# Shaping a nanobody against the BON domain of DR_0888

The target is the BON domain of DR_0888, an uncharacterized protein from *Deinococcus radiodurans*.

Target sequence: FGKSTADRVKDAFKANPVLAPLGLEVQESRGTVKVTGEVARQSQIGLINAVAGGINGVKNIDVSGVTVLQ

Starting nanobody, numbered sequentially along the chain: EVQLVESGGGLVQPGRSLTLSCAASGFEATIFLSGWYRQAPGKQRELVALIYGKDTELADSVKGRFTISRDNAKNSIYLQMNSLRPEDTALYYCAKAPQRSIRDHEIDVMYWGQGTQVTVSS

Modelled complex:
Amino acid sequence: FGKSTADRVKDAFKANPVLAPLGLEVQESRGTVKVTGEVARQSQIGLINAVAGGINGVKNIDVSGVTVLQ
Amino acid sequence: EVQLVESGGGLVQPGRSLTLSCAASGFEATIFLSGWYRQAPGKQRELVALIYGKDTELADSVKGRFTISRDNAKNSIYLQMNSLRPEDTALYYCAKAPQRSIRDHEIDVMYWGQGTQVTVSS
């Protein structure tokens, strides 16, 4: 109860069928959400931004730790 | 001043179609990400459709029924909603994020519209 912003972002990723299998790591500090992990294609970075950006309390999203596998 | 204005919502019967529009003004930078979100009473806001670069993504619940499109000349995005069902009832929002620089991989600011109501009911 009273989930953190990082937990709400993680939950949103788990609820998204494209992102759920990726096992992305999420950390949050003062409204900045950092995501780390791997994605299969560039469009999934856009999806990460869109899903996390829709969560109340997220002010910035840092995806510099996300690698596109190819 | 940055503004996003949604329109096109309304009350429709199941199986019918609606087209939502989102007009943006006051943006000085290239729009990098555009999306439609919805929130039903008692539920969390969820992503419905996304444009990111040349790619689009749709939530599984709307694939085959909804499409997202863009008119760059009018700085507008659209959500075509076909075969509407009662569970599509929600307040629909558009959101946009400008690209700040080629090296930015963060979204600093996401702009939101006020929303347009879609109600699907007999």
């Amino acid at each position: 109860f009273g989930k953190s912003t990082a937990d709400r972002v993680k939950d949103a990723f788990k609820a998204n069928p494209v992102l759920a299998p990726l096992g992305l790591e999420v950390q949050e500090s003062r409204g900045t959400v950092k995501v780390t992990g791997e994605v299969a294609r560039q469009s999934q970075i856009g999806l990460i931004n869109a899903v996390a950006g829709g969560i109340n309390g997220v002010k910035n999203i840092d995806v510099s730790g996300v690698t596109v596998l190819q | 001043e940055v503004q996003l204005v949604e329109s096109g919502g309304g009350l429709v019967q199941p199986g019918r179609s609606l087209t939502l529009s989102c007009a943006a003004s006051g943006f000085e930078a290239t729009i990098f990400l555009s999306g439609w979100y919805r929130q039903a009473p008692g539920k969390q806001r969820e992503l419905v459709a996304l444009i990111y670069g040349k790619d689009t993504e749709l939530a599984d619940s709307v694939k085959g029924r909804f499409t997202i499109s863009r008119d760059n000349a009018k700085n507008s995005i659209y959500l075509q909603m076909n075969s509407l069902r009662p569970e599509d009832t929600a307040l629909y929002y558009c959101a946009k994020a400008p690209q700040r620089s080629i090296r930015d991989h963060e979204i600093d600011v996401m702009y939101w519209g006020q929303g347009t109501q879609v109600t699907v009911s007999s």

Every structure and binding effect described here is a model's prediction, not an experimental finding.

## CDR3 and the target's strand

Round 1 makes three replacements in the binder's CDR3 loop: His105 to Lys, Asp108 to Thr and Val109 to Arg. By the model, the result is far more likely to bind, and it becomes the current lead.

The starting nanobody has no reliable placement on the target. Now Thr108 rests against target Asn49 and Ile61, hydrogen bonding to Asn49 and pairing its backbone with that of Ile61, as neighbouring strands do in a sheet. Lys105 meets target Ser64, while Arg109 only grazes target Lys59 and Asn60. Thr108 looks central, but this round cannot divide the credit.

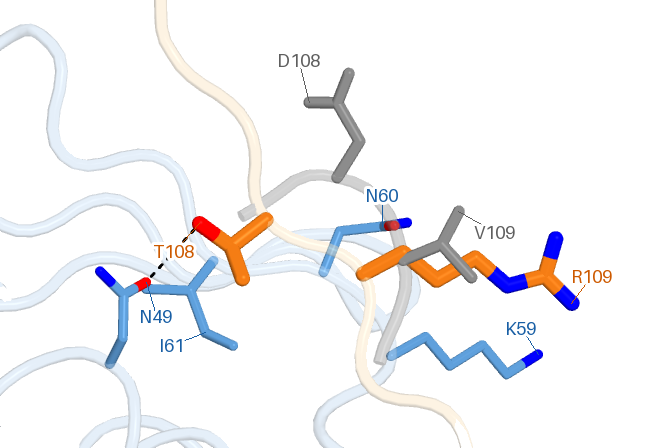
Asp108 to Thr and Val109 to Arg, with the old binder laid onto the new pose, old side chains in gray, new ones in orange, and target Asn49, Lys59, Asn60 and Ile61 in blue. In every panel, a dashed line is a polar contact in that particular model; a bond that most other predictions lack is treated as absent in the text.

## CDR2 and the target's helix

Round 2 changes Tyr52 to Glu in CDR2, and the modelled interface improves, giving a new lead. The tyrosine lies against target Ser43 and Gly46, whereas the glutamate hardly reaches Gly46. The contacts do not explain the gain, though the bulky ring may fit poorly so close to the helix.

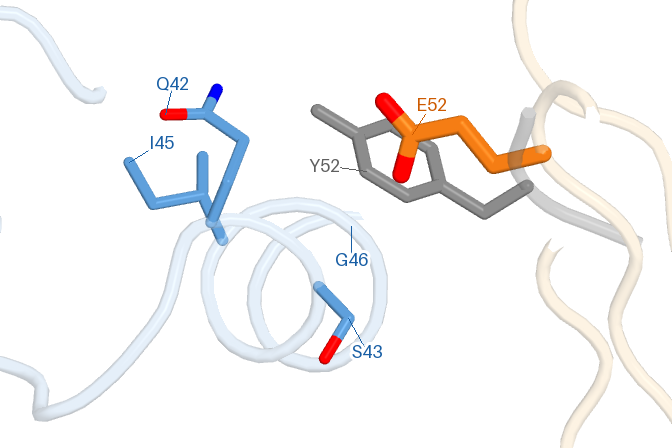
Tyr52 to Glu, beside target Gln42, Ser43, Ile45 and Gly46.

## Between helix and strand

In round 3, Thr108 to Gln in CDR3 is predicted to destabilize the complex severely. The model can no longer place the binder with confidence, so the lead keeps threonine. Glutamine can also form hydrogen bonds, but it may be too long for the spot beside target Asn49 and Ile61.

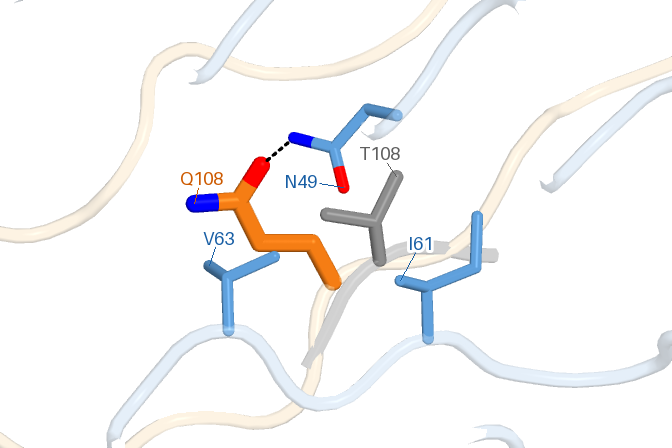
Thr108 to Gln, with target Asn49, Ile61 and Val63.

Round 4 tries Thr108 to Val, and the modelled interface deteriorates sharply. Valine has nearly the same shape as threonine, with a methyl in place of the hydroxyl. It keeps the packing and the backbone bond with target Ile61, but loses the hydrogen bond to target Asn49. New bonds elsewhere, from binder Gln99 to target Asn49 and binder Lys105 to target Gln42, do not compensate. The hydroxyl appears to matter.

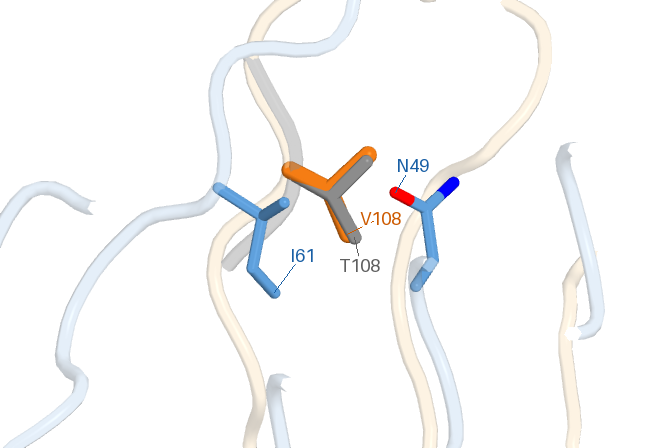
Thr108 to Val, with target Asn49 and Ile61.

Round 5 changes the neighbouring Arg109 to Thr, leaving the design less likely to bind, by the model. Threonine forms a hydrogen bond to target Asn60, which arginine only brushes, yet binder Leu33 loses touch with target Gly46. An added hydrogen bond need not help the whole complex, and arginine stays.

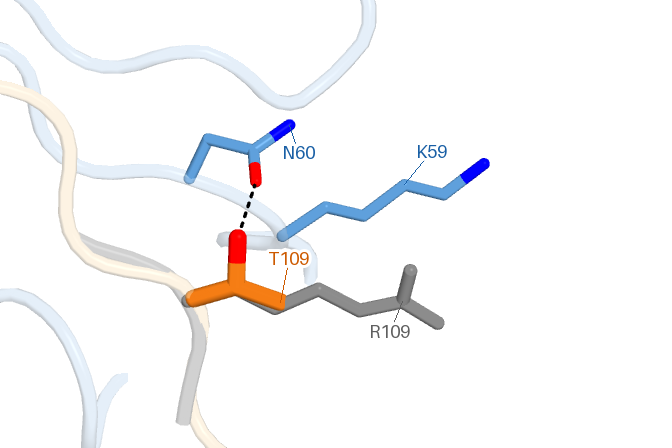
Arg109 to Thr, near target Lys59 and Asn60.

## Across the binding loops

Round 6 combines Leu33 to Phe in CDR1, Glu57 to Phe in CDR2 and Glu106 to Val in CDR3. Together they are predicted to destabilize the complex, and none is kept.

Phe33 touches target Asn49 and Ala50, where leucine touches Gly46 and Asn49. Phe57 reaches target Leu47, but binder Leu50 loses its contact with that residue. Val106 keeps the backbone bond to target Val63 while giving up the packing there. Any of the three could be responsible.

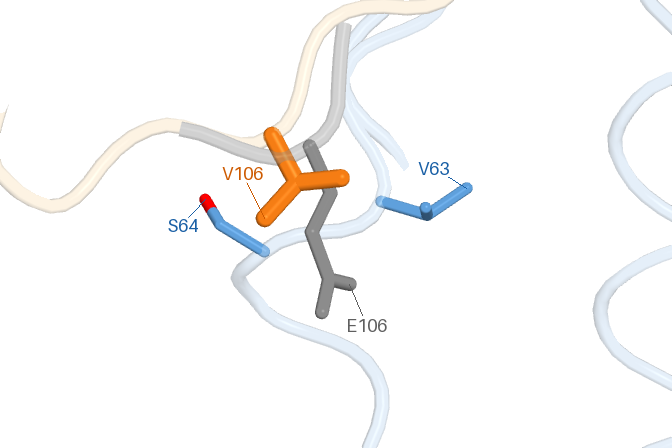
Glu106 to Val, with target Val63 and Ser64.

Round 7 changes only Glu57 to Tyr, which is predicted to stabilize the complex and joins the current lead. The glutamate has no lasting partner. Tyrosine lies against target Leu47 and hydrogen bonds to target Asn16, while binder Asp55 settles against target Ser43. A ring tipped with a hydroxyl seems well suited to a hydrophobic patch with a polar neighbour.

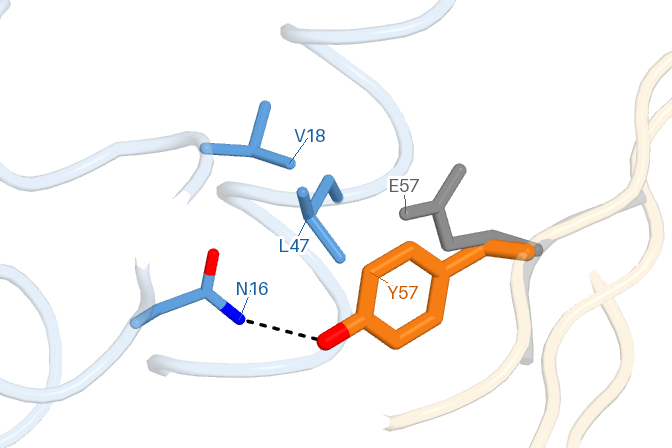
Glu57 to Tyr, with target Asn16, Val18 and Leu47.

In round 8, Ile107 to Val in CDR3 leaves predicted binding about the same, so the lead stands. The smaller side chain still meets target Asn60 and Asp62, and adds Ile61. Changes elsewhere may offset one another: binder Ile102 picks up target Ile45 and Val63, for example, while binder Glu106 loses its backbone bond to Val63.

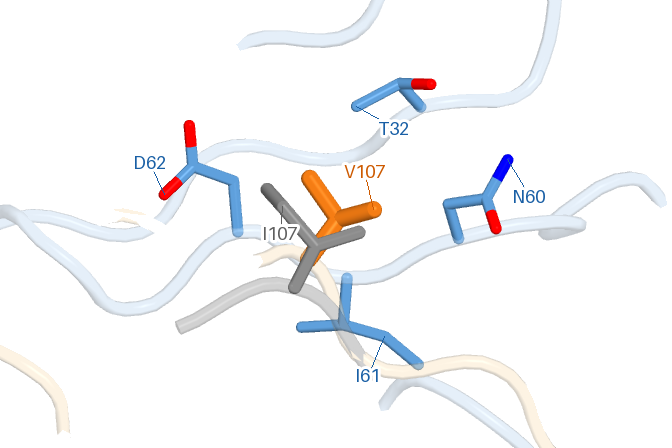
Ile107 to Val, with target Thr32, Asn60, Ile61 and Asp62.

Round 9 changes Thr30 to Pro in CDR1, with no appreciable effect on the modelled interface. Neither residue makes sustained contact with the target, which probably explains the indifference. The proline is not carried forward.

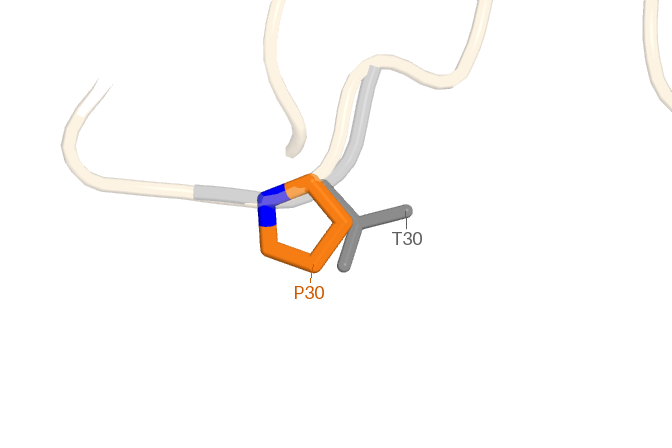
Thr30 to Pro, with no target residue close enough to be drawn.

## CDR3 along target residues 60 to 64

Round 10 brings together Ile102 to Leu, Glu106 to Pro and Ile107 to Val. By the model, this design is about as likely to bind as the current lead, which stays. Leu102 reaches target Ile45 and Val63, where isoleucine has no steady partner. Pro106 retains the backbone bond to target Val63 but no longer packs against it, and Val107 keeps target Asn60 while losing Asp62. The gains and losses may cancel.

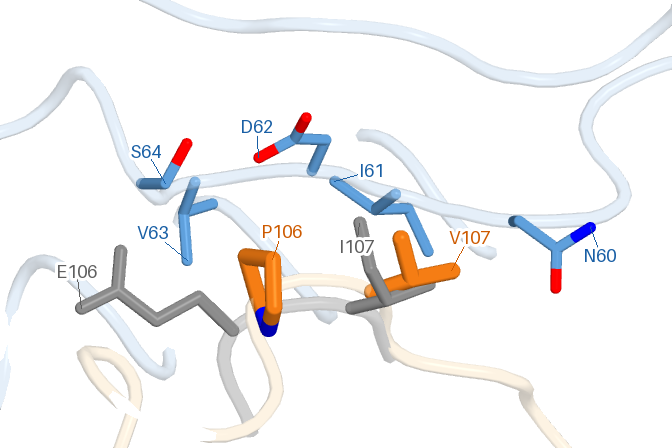
Glu106 to Pro and Ile107 to Val, along target Asn60 through Ser64.

With Thr108 to Ser in round 11, the modelled interface deteriorates greatly. Serine loses threonine's hold on target Asn49 and Ile61 and merely skims Asn60. Binder Ile107 takes over the backbone pairing with Ile61, suggesting that the loop has slipped, and framework Tyr37 loses its packing against target Ala50 and Gly54. A hydroxyl alone is apparently insufficient. Threonine's branched shape, which favors an extended backbone, may keep the loop in register.

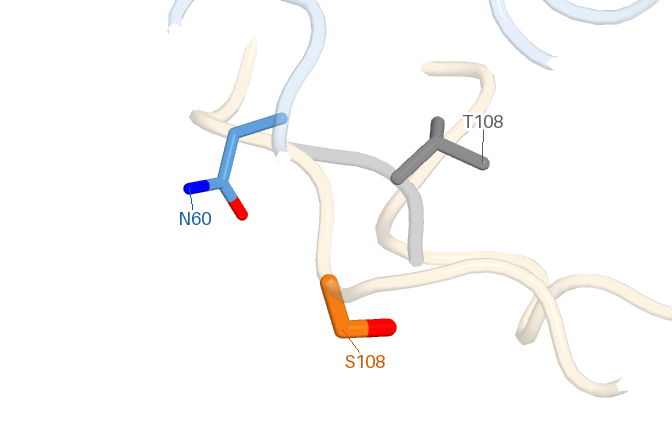
Thr108 to Ser near target Asn60, with the old binder laid onto the new pose.

Round 12 makes Glu106 to Pro on its own, and the predicted stability of the complex is essentially unchanged. Proline still lies against target Val63 and Ser64, although this time the backbone bond to Val63 is absent. That bond seems dispensable here, and the lead remains as it is.

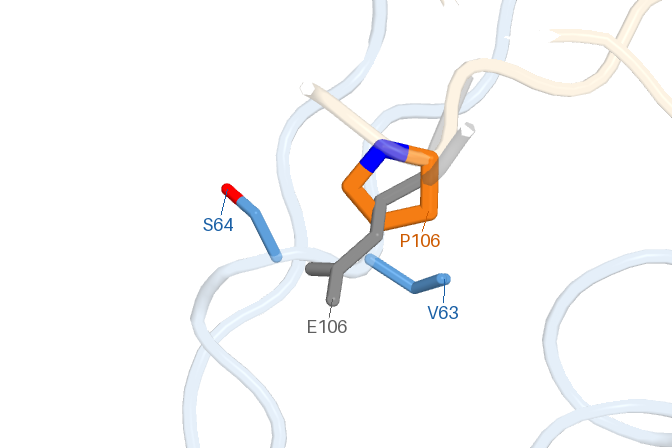
Glu106 to Pro, with target Val63 and Ser64.

Round 13 tries Glu106 to Leu, which comes out level in the model and is not adopted. Leucine preserves the backbone bond to target Val63 and the packing against Val63 and Ser64. Binder Met110 gains contacts with target Gly53, Lys59 and Ile61, while binder Asp55 leaves target Ser43. Together with the proline result, this suggests that position 106 does not need a negative charge.

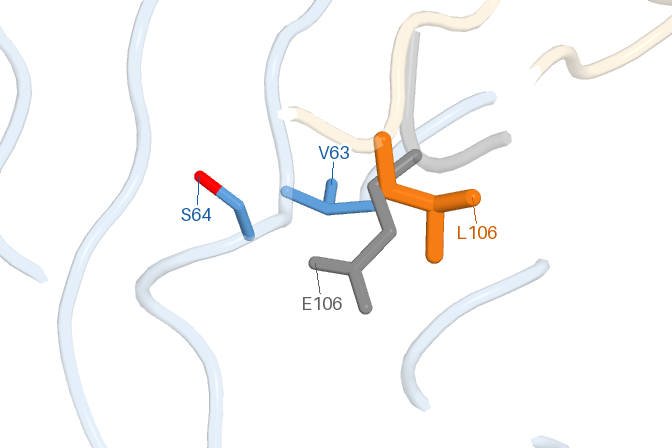
Glu106 to Leu, with target Val63 and Ser64.

Round 14 combines Ile102 to Leu, Arg103 to Gly and Ile107 to Val. The modelled interface holds steady, and the lead is unchanged. Binder positions 102 and 103 have no persistent target contact before or after, so the Leu102 packing of round 10 does not recur. Val107 touches target Asn60 and Asp62 just as isoleucine does.

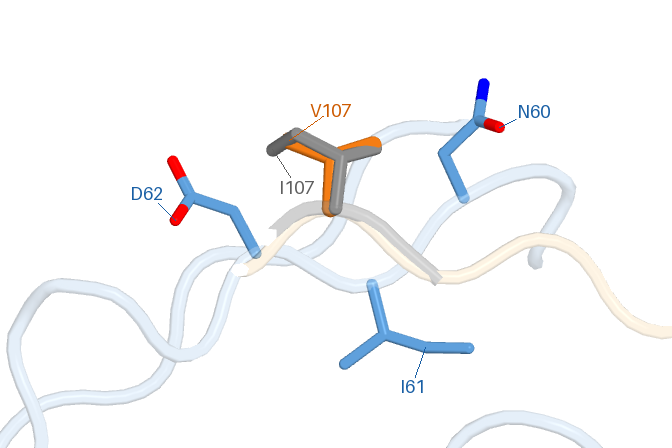
Ile107 to Val, with target Asn60, Ile61 and Asp62.

## Around target Ser43 and Asn49

In round 15, Asp55 to Ala in CDR2 makes little difference to predicted binding and is not kept. Aspartate sits against target Ser43, which alanine scarcely reaches. Elsewhere, binder Arg100 gains a hydrogen bond to target Asn60, and binder Glu106 parts from target Ser64. The Ser43 contact appears to contribute little.

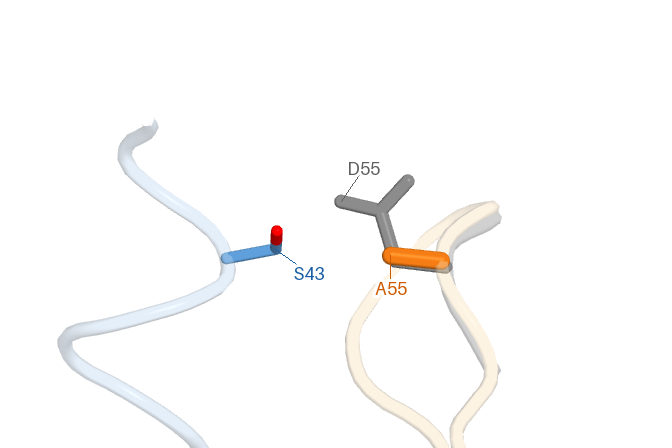
Asp55 to Ala, beside target Ser43.

Round 16 makes Thr108 to Val in the lead that now carries Tyr57, and the design is less likely to bind, by the model. Valine keeps the backbone bond to target Ile61, but loses the packing there and the hydrogen bond to target Asn49. Binder Glu106 also loses its backbone bond to target Val63. The drop is smaller than in round 4, but it again points to a role for the hydroxyl.

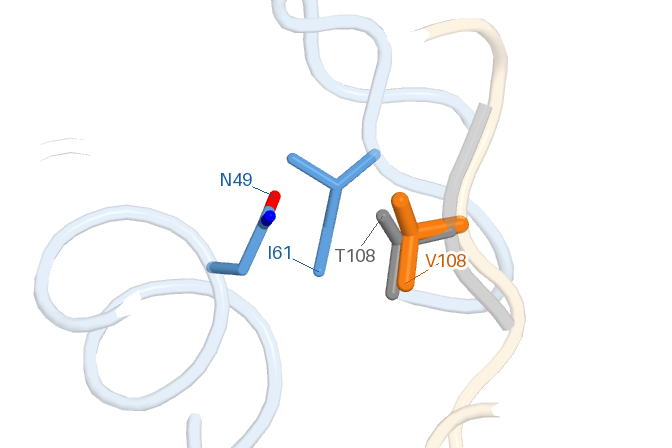
Thr108 to Val, beside target Asn49 and Ile61.

## The whole interface

The best design is the lead from round 7, carrying His105 to Lys, Asp108 to Thr, Val109 to Arg, Tyr52 to Glu and Glu57 to Tyr. By the model, it is far more likely to bind than the starting nanobody, and its interface is predicted with confidence.

Final sequence: EVQLVESGGGLVQPGRSLTLSCAASGFEATIFLSGWYRQAPGKQRELVALIEGKDTYLADSVKGRFTISRDNAKNSIYLQMNSLRPEDTALYYCAKAPQRSIRDKEITRMYWGQGTQVTVSS

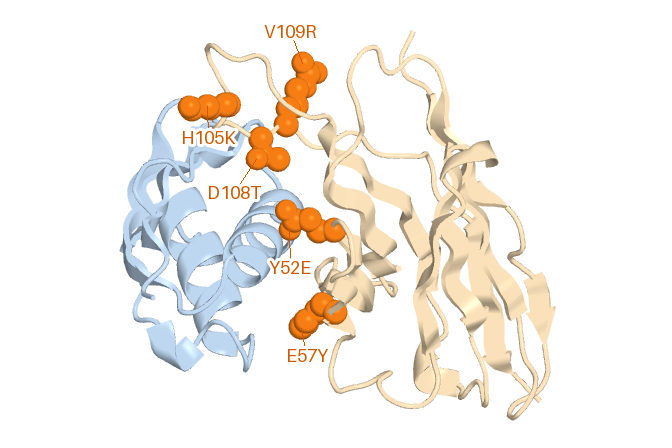
The whole final complex, with the target in pale blue, the binder in pale orange and side chains that differ from the start as orange spheres.

Above all, the predictions favor threonine at binder position 108, where a small, branched residue with a hydroxyl can bond to target Asn49 while pairing its backbone with Ile61. In CDR2, they favor tyrosine at 57, spanning target Leu47 and Asn16, and glutamate over tyrosine at 52. Arginine is preferred to threonine at 109, for reasons its light contacts leave unclear.

The modelled complex also covers the target's helix with binder Leu33, Leu50 and several framework residues. Binder Tyr37 and Arg45 hydrogen bond to the backbone of target Ala50 and Gly54, respectively, while binder Leu47 and Trp112 lie against that same stretch. These framework residues are never varied, so their individual worth is untested.

Binder positions 106 and 107 touch the target but tolerate change, accepting leucine or proline at 106 and valine at 107. The replacements tried at 30, 55, 102 and 103 bring no predicted gain. The predictions argue against combining Phe33, Phe57 and Val106, and most strongly against lengthening Thr108 or removing either its hydroxyl or its branch.